Engineer: The target is a putative acetyltransferase from Rhodobacterales: MTTVTFEMTTPADIPALQRVLDETHLFPSEILPDMLAPMLAGDSPARWLTCQRDGEAIGLCFAEPEELTDGTWNMRALALHPQYQGQGLGAALTRALEDQLRAEGQRLIIVDTSGTDDFAQTRGFYCHIGYNQVACIPDYWAKGDDKIVFSKPL

The starting minibinder is: RRRDAAERRRERRRLRRQGLVTGGPFFRAYDRALDIVDELGDDDPDDRRRRVVALFALFIFGASYLRRRR

In silico complex, binder last:
Amino acid sequence: MTTVTFEMTTPADIPALQRVLDETHLFPSEILPDMLAPMLAGDSPARWLTCQRDGEAIGLCFAEPEELTDGTWNMRALALHPQYQGQGLGAALTRALEDQLRAEGQRLIIVDTSGTDDFAQTRGFYCHIGYNQVACIPDYWAKGDDKIVFSKPL
Amino acid sequence: RRRDAAERRRERRRLRRQGLVTGGPFFRAYDRALDIVDELGDDDPDDRRRRVVALFALFIFGASYLRRRR
Repeated sequence: MTTVTFEMTTPADIPALQRVLDETHLFPSEILPDMLAPMLAGDSPARWLTCQRDGEAIGLCFAEPEELTDGTWNMRALALHPQYQGQGLGAALTRALEDQLRAEGQRLIIVDTSGTDDFAQTRGFYCHIGYNQVACIPDYWAKGDDKIVFSKPL
Repeated sequence: RRRDAAERRRERRRLRRQGLVTGGPFFRAYDRALDIVDELGDDDPDDRRRRVVALFALFIFGASYLRRRR
């Protein structure tokens, strides 16, 4: 029997989440403590959730409010250790975030990603879990690299 | 070397395609930091890593990162 949980990230999660970052190449794992610090200190509304399996952190997501909006949030990062992908855990982690934000009365989640082939699997994931592509800004990230915006009402 | 840098970039792209990753701005800043350090030609992996981390932190946090590390 495997127990999977989705809870706000704590300092105890950091070493395992650093391994997730190393394996997914999302951002340098050395920076993770500094990125978490404002939320851990109570100085930021940001949301960091950890997916744990039998007490070991195997994935994370990070969201924060969009400036100048009422109840719109941007999910800035989502990553799972490769060995646990393909088991519905990315959808479950995203749903845990959605459920928290919905319970608080928040209105909308957006995701910014790339239109290049490197991100085709990511775009497919968001479509599969009920997000809609709502914008394409040509050449936004660089020439030939469009910004694709997904959204989901809460 | 340029050959080695190209191989590292291809490997990062391969890993990215295999994983479920959201975070385009983070990914772009990381790639930019890696490319800059590769252009400097430093072959010591530990020195290269430290420079990449410092550049990434500067791109994401700017001057506020320096204040937070005290």

Analyst: All structures and binding effects here are computed estimates, not measurements.

Engineer: Does the binder variant R12S, G19P, F56E weaken or strengthen association with the target?

Analyst: It weakens it greatly in the prediction, leaving no reliable bound arrangement. Originally, binder R12 rests on target H25, G19 grazes target Q85, and F56 covers target F27, P28 and I31. Putting a charge on that nonpolar patch is plausibly costly, but no mutation is isolated.

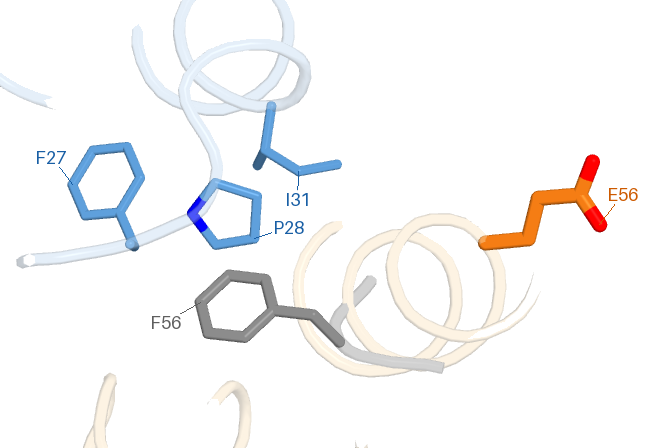
F56E overlaid on the earlier pose near target F27, P28 and I31, with the old side chain gray, the new orange and target residues blue. These views use one predicted model apiece and draw its polar contacts as dashes; the text counts only contacts that most of the models share.

Engineer: Is R17Y, F27L, L34S something I'd regret ordering, binding-wise?

Analyst: Probably; predicted binding gets worse. Binder Y17 gives up arginine's salt bridge to target D118, and S34 loses a faint contact with target H25. Binder L27 keeps target F119 and adds L26, apparently without compensating.

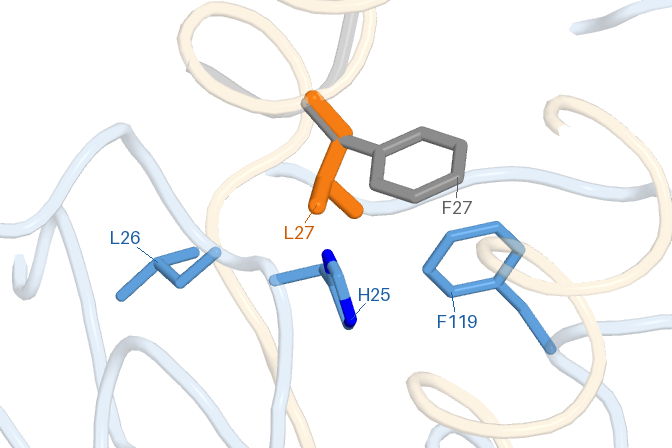
F27L beside target H25, L26 and F119.

Engineer: If Y30A were made, would it lose grip?

Analyst: Yes, its modelled grip loosens sharply. Binder Y30 lies across target H25, L26, F27 and P28, which alanine hardly reaches. The binder R13 salt bridge to target D118 also disappears. The ring seems to anchor this target loop.

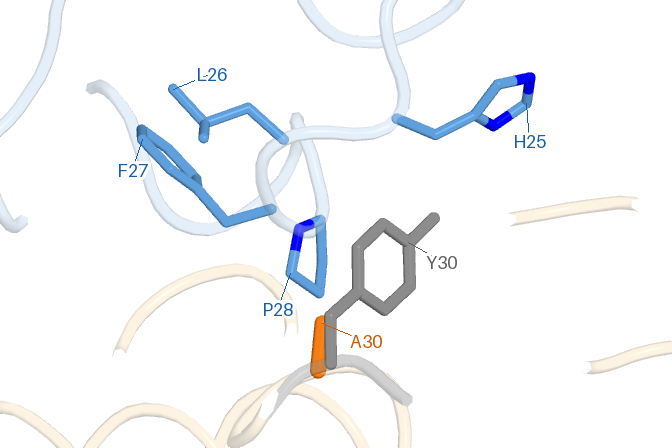
Y30A against target H25, L26, F27 and P28.

Engineer: Does T22D, R28P, Y30A weaken or strengthen association?

Analyst: It is predicted to weaken it severely, with no dependable placement. In the baseline, binder T22 hydrogen-bonds to target L78 and Y126, while binder R28 meets target W141 and D145. Proline may disturb the helix, but Y30A is already very damaging alone.

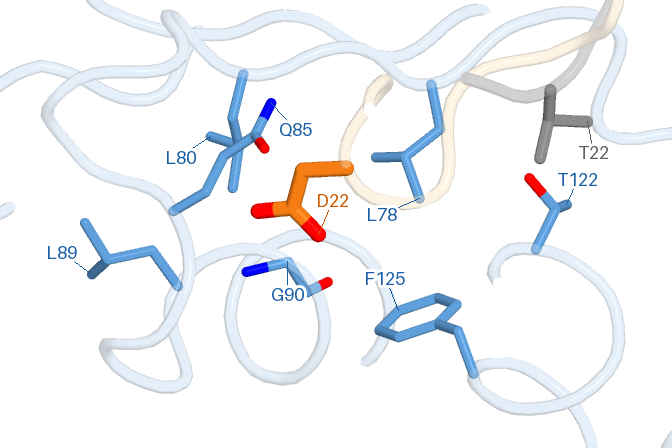
T22D overlaid on the earlier pose near target L78, L80, T122 and F125.

Engineer: Would I regret ordering Y30M?

Analyst: Probably; computed binding is far worse, and the binder's position becomes uncertain. Methionine is hydrophobic, but its flexible chain presumably cannot replace a flat ring across target H25 through P28.

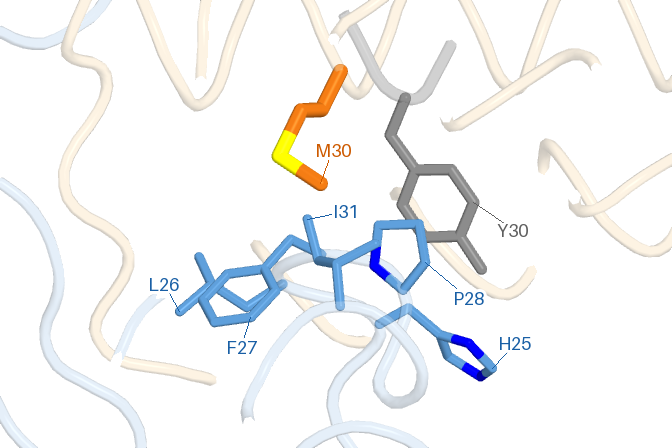
Y30M with target H25, L26, F27, P28 and I31.

Engineer: Would T22D with Y30A lose grip?

Analyst: Yes, its expected grip is much looser, again without a trustworthy arrangement. Keeping binder R28 does not rescue this pair. Since Y30A alone does great harm, the aspartate's effect remains unknown.

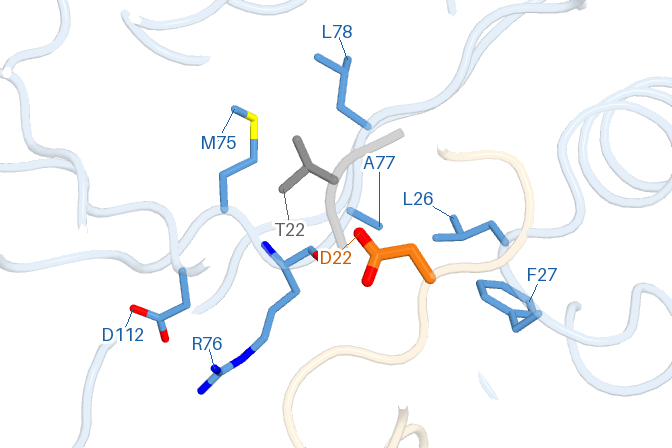
T22D overlaid on the earlier pose near target R76, A77, L78 and D112.

Engineer: Does Y30V with Y65I weaken or strengthen association?

Analyst: It weakens predicted association greatly, and the new contacts cannot be assigned. Besides the ring at binder position 30, it removes Y65, which leans on target I31 and hydrogen-bonds to target D34. Both losses could matter.

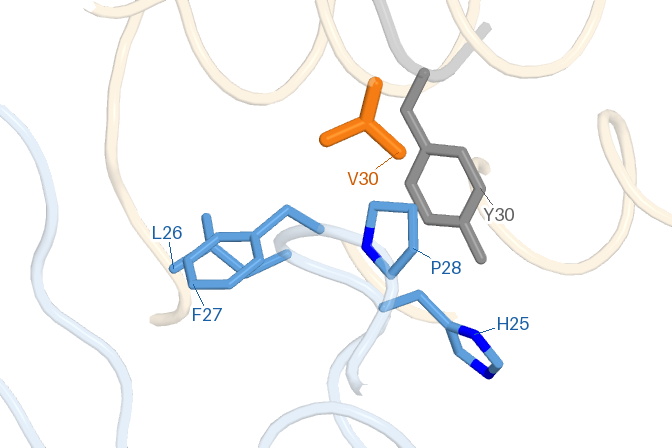
Y30V beside target H25, L26, F27 and P28.

Engineer: Is Q18I, V53L, F61S an order I'd regret?

Analyst: Probably; modelled binding declines. Binder I18 gains target P82, and L53 reaches target P28 as well as E30. However, binder S61 abandons target I31, D34 and M35. Losing that aromatic cover may outweigh the gains.

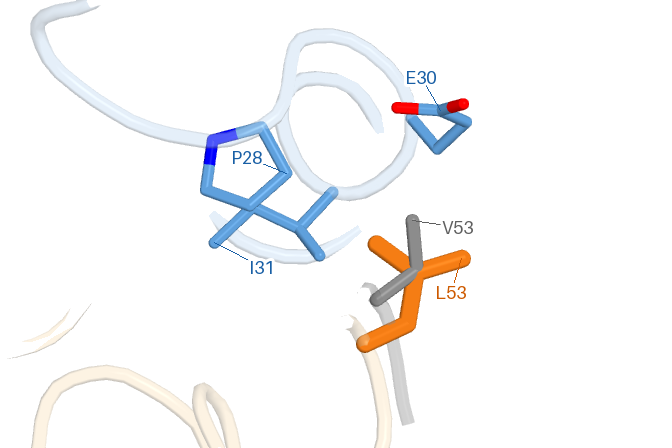
V53L near target P28, E30 and I31.

Engineer: If Q18N, F27L, Y30S were made, would it lose grip?

Analyst: Yes, its predicted grip loosens. Binder N18 stays peripheral, S30 only skims the loop tyrosine covered, and L27 adds target L26. That addition might explain why the loss is milder than with Y30A, although serine is never tried alone.

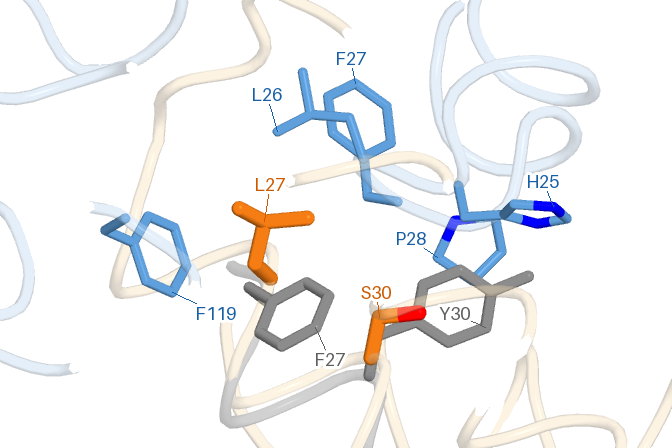
Y30S and F27L with target H25 through P28 and F119.

Engineer: Does R16V with R28I weaken or strengthen association?

Analyst: It strengthens it in the prediction and becomes the baseline. Binder V16 and I28 both settle against target F119, and I28 retains target W141 while losing the D145 salt bridge. Nonpolar side chains seem to suit these aromatics, even though binder T22 loses its backbone hydrogen bond to target L78.

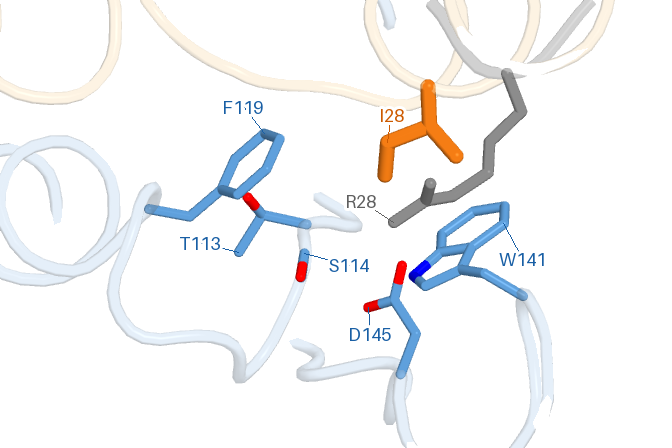
R28I among target T113, S114, F119, W141 and D145.

Engineer: Would I regret adding T22D and I60V?

Analyst: Not really; predicted binding is about the same, so the baseline stays. Binder D22 keeps target L78 and gains a hydrogen bond to Y126, while binder R12 leaves target H25. Binder position 60 makes no lasting contact either way.

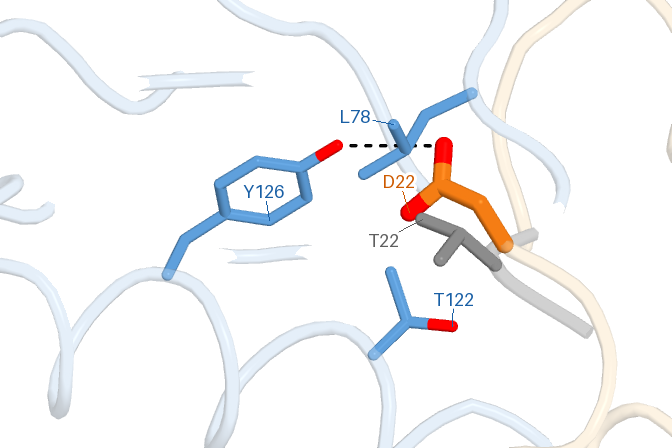
T22D beside target L78, T122 and Y126.

Engineer: Would E11D with F61V lose grip?

Analyst: Yes, its computed grip loosens. Binder D11 loses only a glancing contact with target H25, but V61 no longer reaches target I31, D34 or M35. As with serine, this suggests the site needs phenylalanine's bulk.

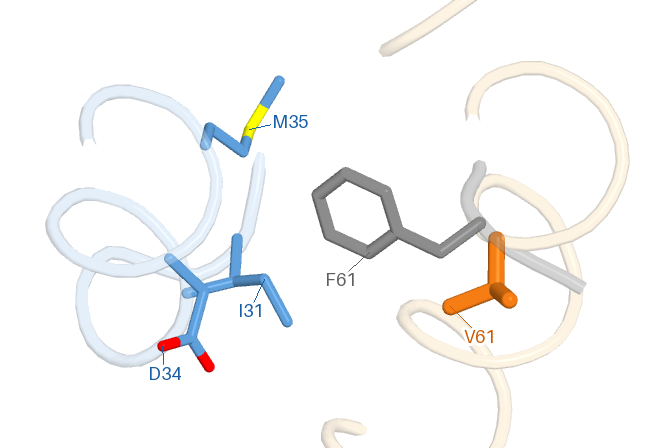
F61V facing target I31, D34 and M35.

Engineer: Does L15A, T22D, G24V weaken or strengthen association?

Analyst: It strengthens modelled association, and all three mutations join the baseline. Where glycine made little contact, binder V24 nestles against target T113, S114, F119 and W141. Binder D22 hydrogen-bonds to target T113 and Y126 and restores the backbone bond to L78, while binder A15 keeps target T24. Since the previous T22D variant was neutral, filling the space at 24 may matter, perhaps together with aspartate.

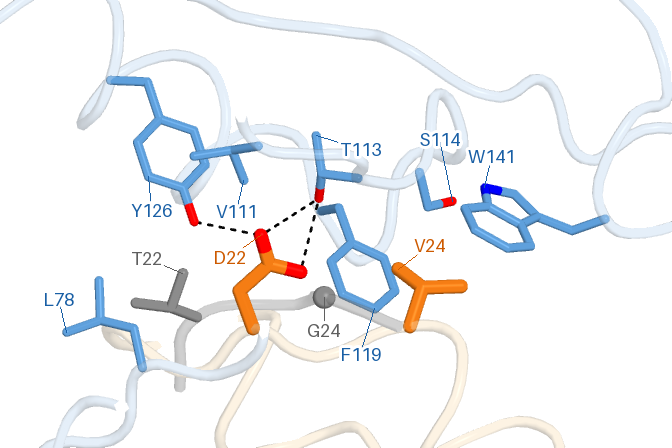
T22D and G24V among target L78, T113, S114, F119, Y126 and W141.

Engineer: Is V21I, D22Y, R49W something I'd regret ordering?

Analyst: Probably; expected binding falls steeply. Binder Y22 keeps the backbone bond but loses the hydrogen bonds to target T113 and Y126. Binder I21 loses target A79, and W49 trades a salt bridge with target E30 for a hydrogen bond. Added bulk seems a poor substitute for those polar pairings.

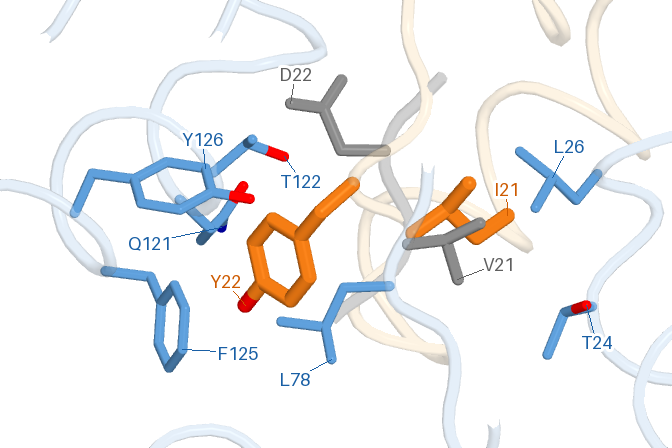
D22Y and V21I near target T24, L26, L78, T122, F125 and Y126.

Engineer: If Q18E, V24L, Y30A were made, would it lose grip?

Analyst: Yes, its predicted grip loosens greatly. Binder L24 keeps valine's partners and E18 remains marginal, but A30 holds only target F27, losing H25 and P28. Binder R49 also shifts its salt bridge from target E30 to D34. Y30A is the likeliest cause, given its effect alone.

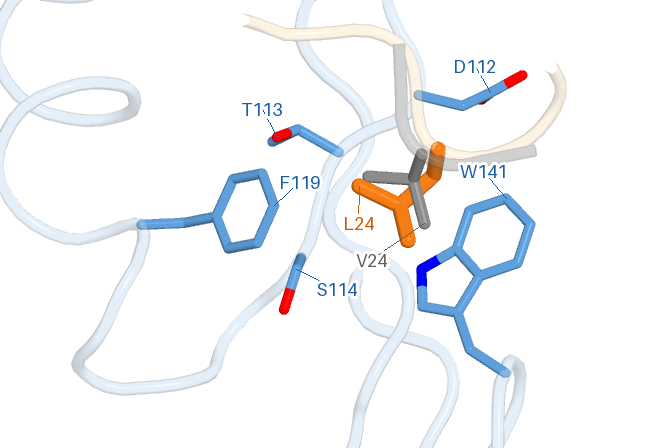
V24L among target D112, T113, S114, F119 and W141.

Engineer: Does A5D weaken or strengthen association?

Analyst: It strengthens computed association and is kept. Neither alanine nor aspartate has a stable target contact, so direct contacts don't explain it. Nearby, binder R3 gains a salt bridge to target E23 and a hydrogen bond to target D22's backbone, and binder R8 meets target H25. Aspartate may help organize the start of the helix.

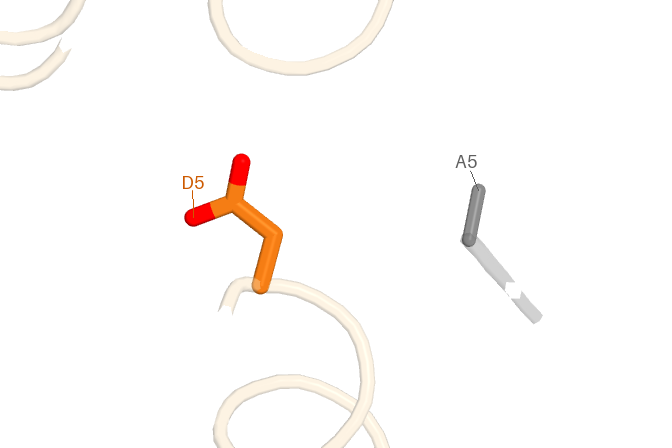
A5D, with the old binder overlaid on the new pose and no target residue close enough to draw.

Engineer: Which design is best overall?

Analyst: The one carrying A5D, L15A, R16V, T22D, G24V and R28I, predicted to bind far better than the start: RRRDDAERRRERRRAVRQGLVDGVPFFIAYDRALDIVDELGDDDPDDRRRRVVALFALFIFGASYLRRRR

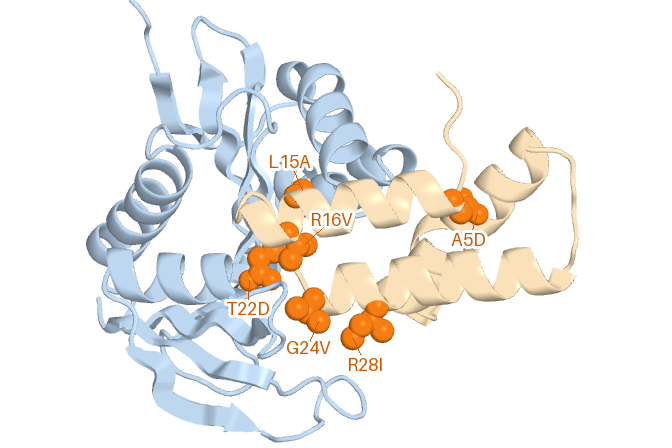
The final complex, with the target pale blue, the binder pale orange and side chains that differ from the start as orange spheres.

Engineer: What does this target want from a binder?

Analyst: The predictions favor tyrosine at binder position 30, against the target loop from H25 to P28; this has the clearest support from single mutations. Combined mutations suggest keeping binder F56 and F61 around target I31. Binder F26 also makes broad contact, including target F27, M35 and F62, but is never varied.

They also favor branched nonpolar side chains at binder 16, 24 and 28, around target F119 and W141. Alongside valine at 24, aspartate suits binder 22, where it bonds to target T113 and Y126. Arginines at binder 13 and 17 pair with target D118, and one at 49 with target E30. Aspartate at binder 5 seems to help indirectly.

They argue against replacing binder Y30 and, less certainly, against shrinking F61, charging position 56, putting a bulky ring at 22 or removing the salt bridges at 17 and 49.